# Fitting a nanobody to a Polarella PDZ protein

Near the end of the target chain, an arginine sits on a strand, offering a binder both a positive charge and several hydrogen bond donors. The target is a PDZ domain-containing protein from Polarella glacialis, and the binder is a 114-residue nanobody. All structures and binding effects here are inferred by computation, not observed in experiments.

Target sequence: MGQKCCSQQRSCELEEPAVVVQLESVGTVLLHETIKEDIFTVILDKGVVKKLGVNVDDAPDPRGLTVVEITGGLAEKWNSENPEQKIKVGDIICEVNGESQRAAMLDRCKEDDKLVVRVLRIG

Starting nanobody: QVQLVESGGGLVQAGGSLRLSCAASGSLSRIQAMGWYRQAPGKQRELVAAINDGGQTIYADSVKGRFTLSRDNAKNTVYLQMNSLKPEDTAVYYCNVDTRYSYWGQGTQVTVSS

Here is the predicted structure of the unmutated complex.
């Protein structure tokens, strides 16, 4: 069951159809875990540290940019300063400075020094 | 269902001040961040200032020291105090409120004349 993204007023909310594609077997454990989505806002300021420090998956994902690695930079600084809202591998960046389309988010990450980043956590 | 009401824009001479406000109402889930963006003619919309639920703030370099963002959590309202205004601050200012969804106001015009 996918849930929702943060960008458009009417686009992210699903009426429960918390419909899941299920595999009926030993794989049930893999599919029956309750999908818990949490979204939080990260503020990153490129000062002396210019590197965002996050690698994202190249694969298309309508929810956004999946974090596959945290390599240092601003993400590590944020995590050290915000231990209760760390950015983690597997998190999905779904909005950057008001942009929710993949290319636009990447452009904001490259071009802007002040970043308001929406992070979706699955599970 | 959710509405953002922006106010406080207008015409002001350079060096002057304006205070923008944005009140969020309706069926709101927990507010995670609030802020202001602006768009000048012919330019991309840009972040002006934002504050998250932990109280951390961020300001564009062009406004830092002149603009102050504040919020009133009881009223779900964010304010932007804009001092020492310059002609380059002329733009439509948009309120943004992040909950589970990202909401945007209709925009309020700020015009700074020399």
């Amino acid at each position: 069951m996918g849930q929702k993204c943060c960008s458009q007023q009417r686009s992210c909310e699903l009426e429960e159809p918390a419909v899941v594609v299920q595999l009926e077997s030993v794989g049930t454990v893999l599919l029956h875990e309750t999908i818990k989505e949490d979204i939080f806002t990260v503020i990153l300021d490129k000062g002396v540290v210019k590197k965002l420090g996050v690698n994202v998956d190249d694969a298309p994902d309508p929810r956004g940019l999946t974090v596959v690695e945290i390599t240092g930079g601003l993400a590590e600084k944020w995590n050290s300063e915000n231990p209760e809202q760390k950015i983690k591998v597997g998190d999905i960046i779904c909005e950057v400075n008001g942009e929710s389309q993949r290319a636009a988010m990447l452009d904001r990450c490259k071009e802007d020094d002040k970043l308001v980043v929406r992070v979706l956590r699955i599970g | 269902q959710v509405q953002l009401v922006e106010s406080g824009g207008g015409l002001v001479q350079a060096g002057g001040s304006l205070r923008l406000s944005c009140a969020a109402s309706g069926s709101l889930s927990r507010i995670q961040a609030m802020g202001w963006y602006r768009q000048a003619p012919g330019k991309q919309r840009e972040l002006v200032a934002a504050i998250n639920d932990g109280g951390q703030t961020i300001y564009a370099d062009s406004v830092k020291g002149r603009f102050t963002l504040s919020r009133d959590n009881a009223k779900n309202t964010v304010y932007l105090q804009m001092n020492s205004l310059k002609p380059e601050d002329t733009a439509v200012y948009y309120c943004n409120v992040d909950t589970r969804y990202s909401y945007w106001g209709q925009g309020t015009q700020v015009t700074v004349s020399s």

Numbering runs sequentially along each chain, not by an antibody scheme. The arginine is the target's Arg118. Each step changes the running best and is compared with it.

## Step 1: R100L, S102T and Y103D

In the binder's CDR3, Arg100 grazes the target's Cys6, Glu13, Ile39 and Arg118, Ser102 hydrogen-bonds to Glu95, and Tyr103 has no stable contact. Together, these changes are predicted to weaken binding sharply.

The pose shifts. Leu100 only brushes Cys6 and Ile39, while Thr102 and Asp103 make no lasting contact. New contacts form with the target's Thr41, Gly98 and Val116, but the binder's Gln32 and Thr99 lose their hydrogen bonds. No single change can be blamed.

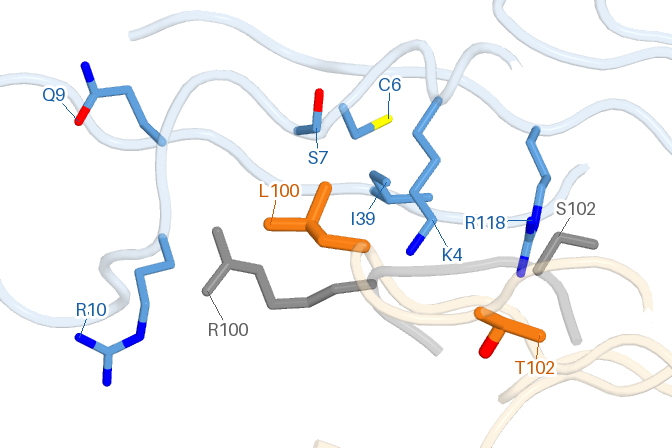
R100L and S102T with the target's Cys6, Ile39 and Arg118, showing old side chains in gray, new ones in orange and target residues in blue. Only one of the repeated predictions is pictured each time, with dashes for its possible hydrogen bonds; the text follows the consensus of the predictions, so the two can differ.

## Step 2: S102A

This change removes just the hydroxyl that links the binder's Ser102 to the target's Glu95. The variant is one to drop, with far worse predicted binding.

No reliable pose emerges. Alanine cannot donate a side-chain hydrogen bond, so that link probably matters.

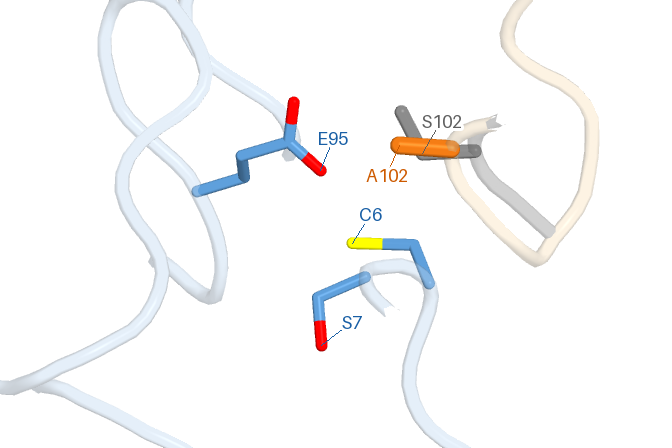
S102A overlaid on the earlier pose, with the target's Cys6, Ser7 and Glu95.

## Step 3: N52D

The binder's Asn52, in CDR2, rests against Ile43 on a target strand. The computed verdict on N52D is strongly affinity-reducing.

The variant finds no convincing placement. Aspartate is similar in shape, so the likely trouble is its charge beside a hydrophobic residue, or the loss of the amide donor.

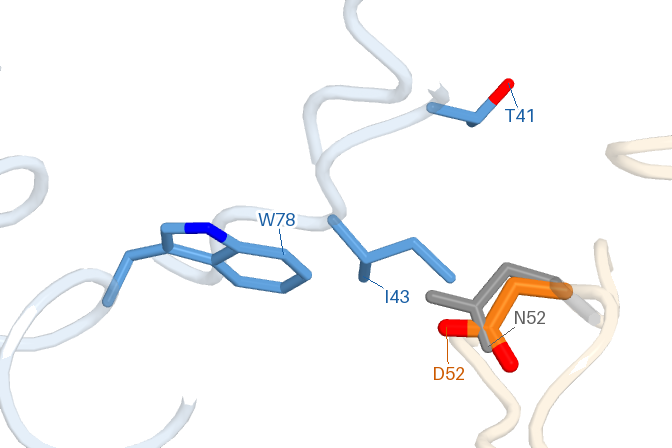
N52D overlaid on the earlier pose, with the target's Thr41, Ile43 and Trp78.

## Step 4: I58D

Also in CDR2, the binder's Ile58 lies against the target's Ile43, Asp45 and Lys114. Aspartate here is predicted to weaken binding greatly.

The complex becomes uncertain. The change plausibly gives up nonpolar packing while bringing a negative charge close to Asp45.

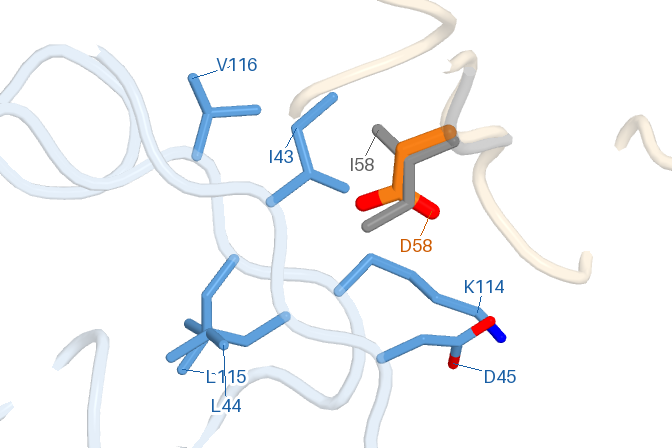
I58D overlaid on the earlier pose, with the target's Ile43, Asp45 and Lys114.

## Step 5: I58M

Methionine offers a hydrophobic replacement for the binder's Ile58 against the same target residues. This variant is also dropped, as it is expected to bind far worse.

Again there is no dependable pose. Hydrophobicity alone seems insufficient, and the patch may need isoleucine's compact, branched shape.

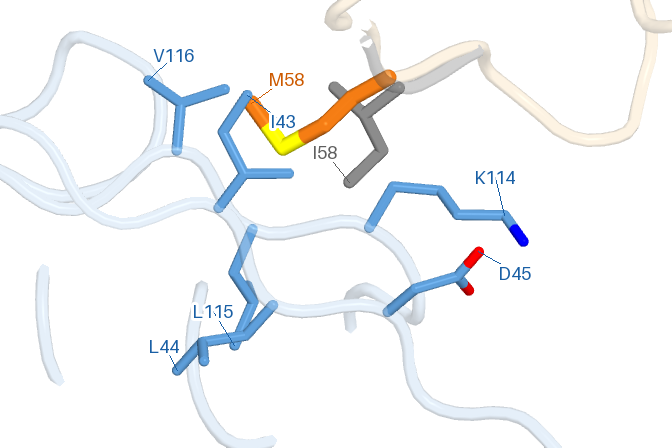
I58M overlaid on the earlier pose, with the target's Ile43, Asp45 and Lys114.

## Step 6: S29G, T57N and Y101D

The binder's Ser29 (CDR1) and Thr57 (CDR2) have no stable contacts, while Tyr101 (CDR3) leans on the target's Cys12 and Glu13 and hydrogen-bonds to the latter. The trio is predicted to enhance affinity, and all three changes enter the running best.

Gly29 stays out of contact, Asn57 brushes Ile43, and Asp101 grazes Arg118. A negative charge near that arginine may help, but such light contacts explain little, and the credit cannot be divided.

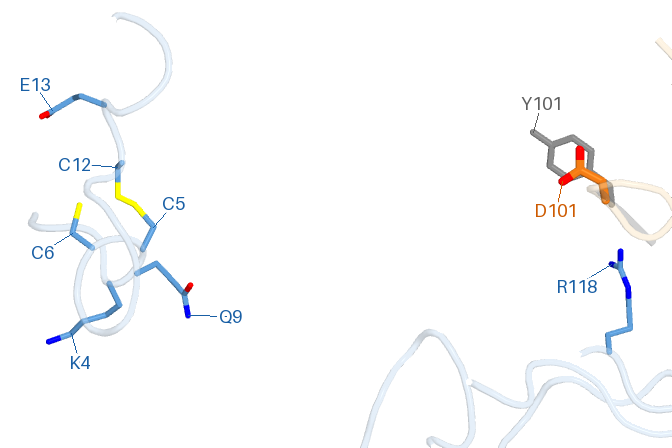
Y101D with the target's Cys12, Glu13 and Arg118.

## Step 7: N52P, N57I and I58G

All three of these binder residues touch the target's Ile43, Asn57 only lightly, and Ile58 also meets Asp45 and Lys114. The combination is predicted to weaken binding severely.

No trustworthy pose results. Proline constrains the backbone and glycine removes a packing side chain, so CDR2 may no longer fit, though the effects are inseparable.

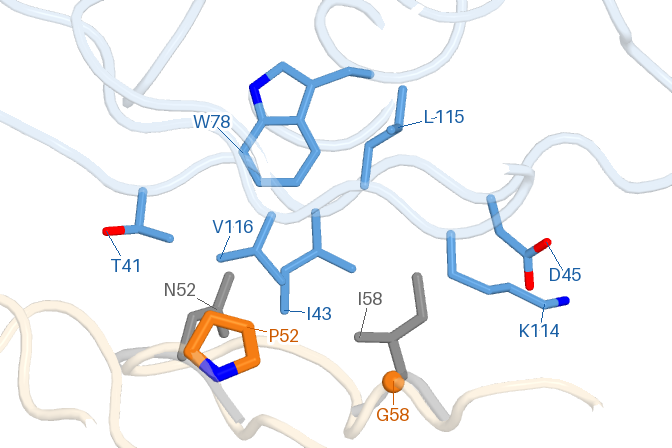
I58G and N52P overlaid on the earlier pose, with the target's Thr41, Ile43, Asp45 and Lys114.

## Step 8: R100D

The binder's Arg100 now lightly touches the target's Glu37, Ile39 and Arg118. The charge-reversed variant is set aside, with much worse modelled binding.

Asp100 still brushes Ile39 and Arg118 but no longer Glu37. Such faint contacts hardly account for the loss, though this position may need a long, positive side chain near that glutamate.

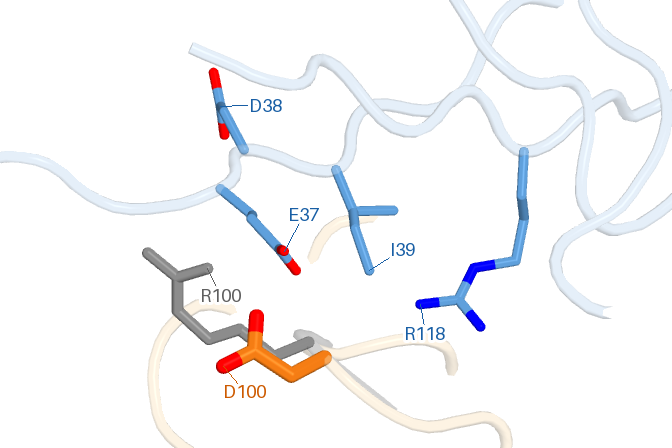
R100D with the target's Glu37, Ile39 and Arg118.

## Step 9: A33S

In CDR1, the binder's Ala33 presses its methyl group against the target's Thr41. A33S comes out as strongly affinity-reducing in the prediction.

The binding position becomes unclear. Perhaps this spot is too snug for a hydroxyl, or leaves it without a partner.

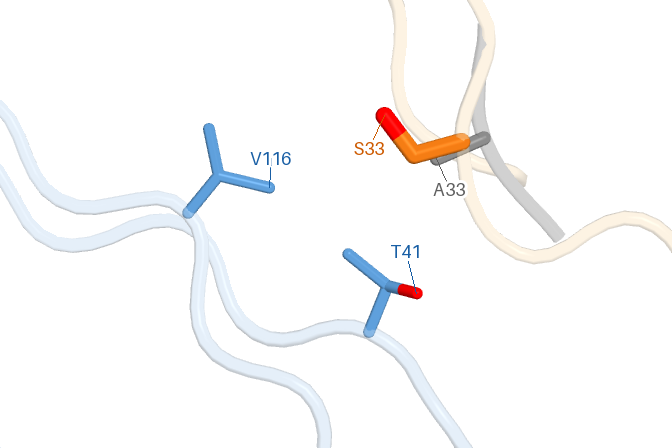
A33S overlaid on the earlier pose, with the target's Thr41 and Val116.

## Step 10: S102L

Leucine replaces the binder's Ser102, still hydrogen-bonded to the target's Glu95. The change is predicted to weaken binding substantially.

Leu102 packs against Glu95. The backbone of the binder's Arg100 gains a hydrogen bond to Arg118, while Gln32 loses its own. As with alanine, a nonpolar side chain seems a poor substitute for a hydroxyl facing a carboxylate.

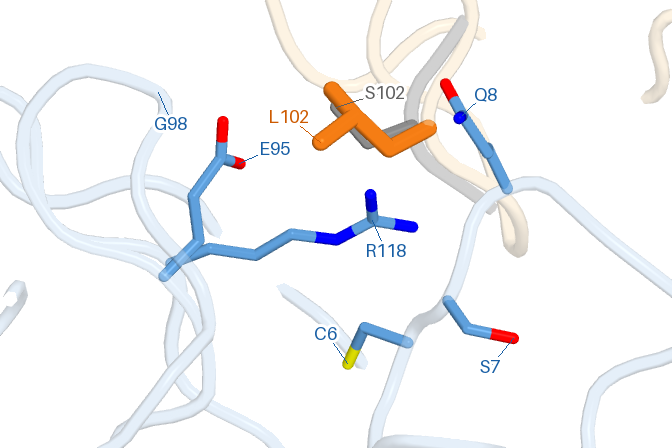
S102L with the target's Glu95, Gly98 and Arg118, the old binder overlaid on the new pose.

## Step 11: Q32N

The binder's Gln32, in CDR1, sits against the target's Ile39 and hydrogen-bonds to its backbone and to Arg118. The Q32N variant is a keeper, predicted to bind better, and becomes the running best.

Asn32 preserves the Ile39 contacts but lets go of Arg118, which gains a hydrogen bond to the backbone of the binder's Arg100. The shorter amide may give the arginine room to settle against CDR3.

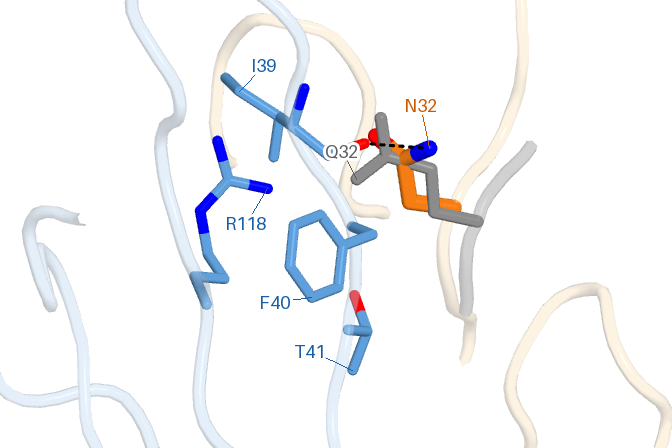
Q32N with the target's Ile39, Thr41 and Arg118.

## Step 12: R30S

The binder's Arg30, also in CDR1, forms a salt bridge with the target's Asp38. The computed effect of R30S is a large reduction in affinity.

No credible pose remains. Serine has neither the reach nor the charge for that bridge, which probably helps anchor the loop.

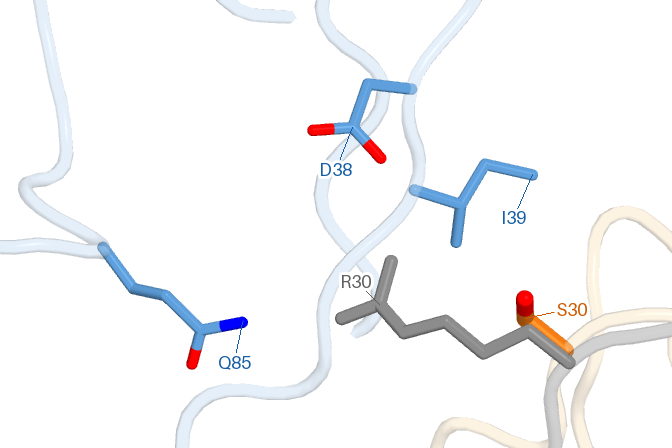
R30S overlaid on the earlier pose, with the target's Asp38, Ile39 and Gln85.

## Step 13: D98G

In CDR3, the binder's Asp98 packs against the target's Arg118 and forms a salt bridge with it, but also lies near the negative Glu95. D98G is predicted to strengthen binding and joins the running best.

Gly98 only skims Arg118. However, the binder's Asn32 gains hydrogen bonds to Thr41 and Arg118, and its framework Arg45 pairs with the target's Glu99. Relief from repulsion and a better fit nearby apparently outweigh the lost bridge.

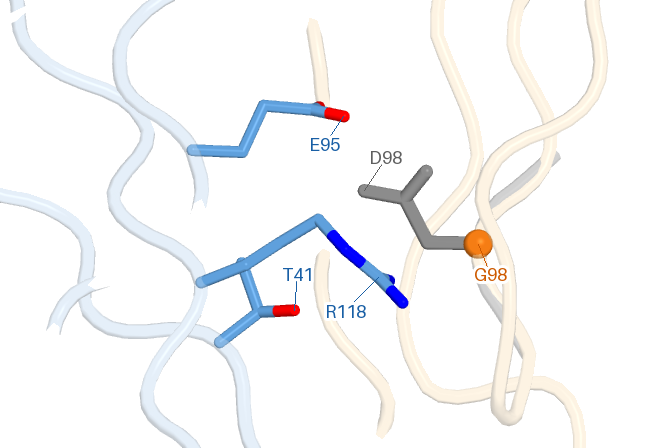
D98G with the target's Thr41, Glu95 and Arg118.

## Step 14: N52D, Y59I and S102D

The binder's Asn52 now packs against the target's Thr41 and Ile43 and hydrogen-bonds to the Thr41 backbone. Tyr59, in CDR2, grazes Lys114, and Ser102 holds Glu95. This variant is dropped, with far poorer predicted binding.

Its pose is unresolved. N52D was already unfavorable alone, and Asp102 would face a like charge, so little can be concluded about Y59I.

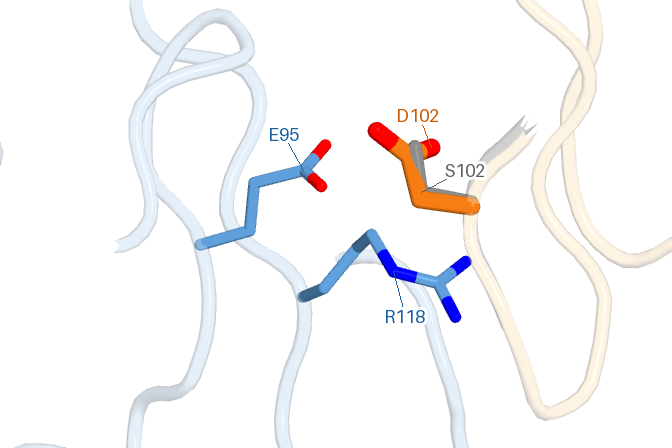
S102D overlaid on the earlier pose, with the target's Glu95 and Arg118.

## Step 15: Q56I

The binder's Gln56, in CDR2, lies against the target's helical Trp78 and hydrogen-bonds to Asn82 in a loop. The prediction marks Q56I as heavily affinity-reducing.

The nanobody adopts a different pose, with Ile56 against Asp45 and Lys114. Glutamine's length and polar tip probably help hold the earlier orientation.

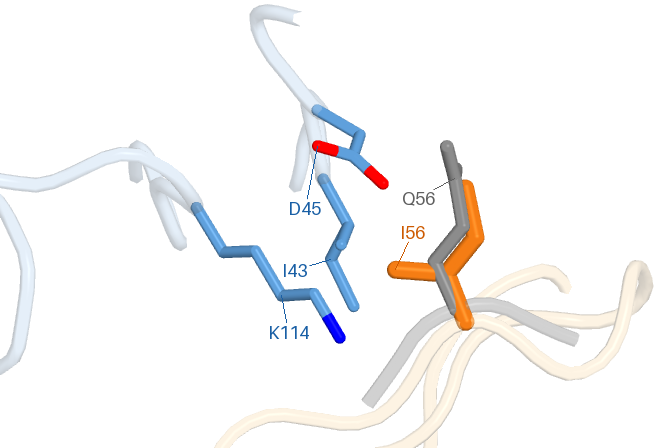
Q56I with the target's Ile43, Asp45 and Lys114, the old binder overlaid on the new pose.

## Step 16: D53F, D101S and S102Y

The binder's Asp53, in CDR2, brushes the target's Gln85, Asp101 has a backbone hydrogen bond with Arg118, and Ser102 bonds to Glu95. These changes are predicted to weaken binding drastically.

The variant has no well-defined pose. Tyrosine keeps a hydroxyl at 102 but holds it much farther out, a possible cause that cannot be separated from the other changes.

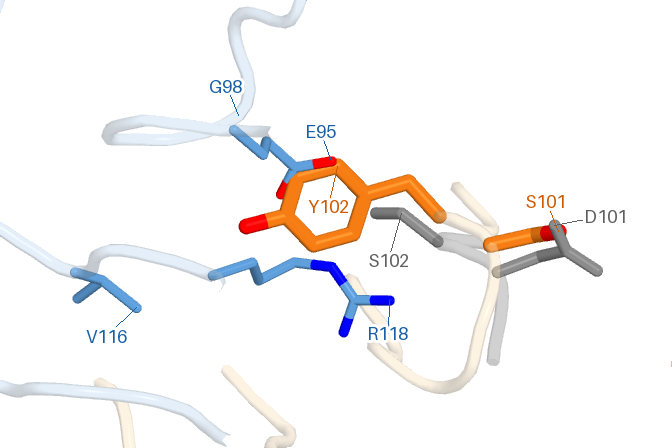
S102Y and D101S overlaid on the earlier pose, with the target's Glu95 and Arg118.

## The final design

The best design overall comes from step 13 and carries S29G, Q32N, T57N, D98G and Y101D. It is predicted to bind far better than the start, with a confidently modelled interface.

Final nanobody: QVQLVESGGGLVQAGGSLRLSCAASGSLGRINAMGWYRQAPGKQRELVAAINDGGQNIYADSVKGRFTLSRDNAKNTVYLQMNSLKPEDTAVYYCNVGTRDSYWGQGTQVTVSS

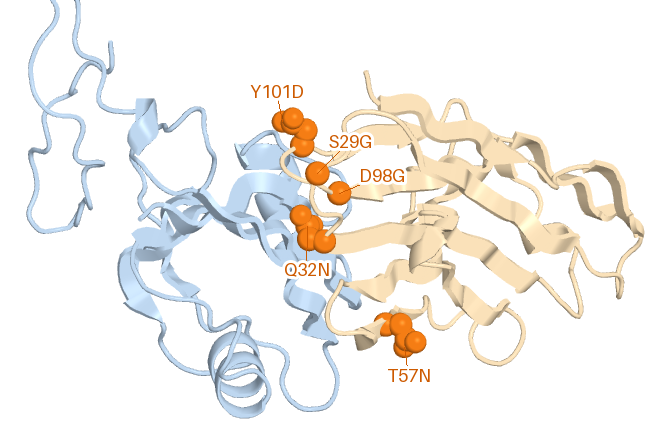
The final complex, with the target pale blue, the binder pale orange and side chains that differ from the start as orange spheres.

## What this target wants

Around the target's Arg118, the predictions favor hydrogen bonds from the binder's Asn32 and the backbone of residues 99 to 101. They prefer glycine to aspartate at binder position 98, near the target's Glu95, and favor a small hydroxyl at 102 to bond with that glutamate. Arginines at binder positions 30 and 100 suit the target's acidic Asp38 and Glu37.

Along the target's Thr41 and Ile43, the predictions favor a close fit from the binder: tiny, nonpolar Ala33, the neutral amide of Asn52 and branched Ile58. Its long, polar Gln56 reaches the target's Trp78 and Asn82. The framework contributes too, with Leu47 against the target's Val116 and salt bridges from Arg45 to Glu99 and Asp61 to Lys114, though no step tests these.

On the binder, the predictions argue against aspartate at 52, 58 or 100, nonpolar side chains at 56 or 102, and removing the charge at 30. Even mild-looking swaps such as A33S and I58M are disfavored.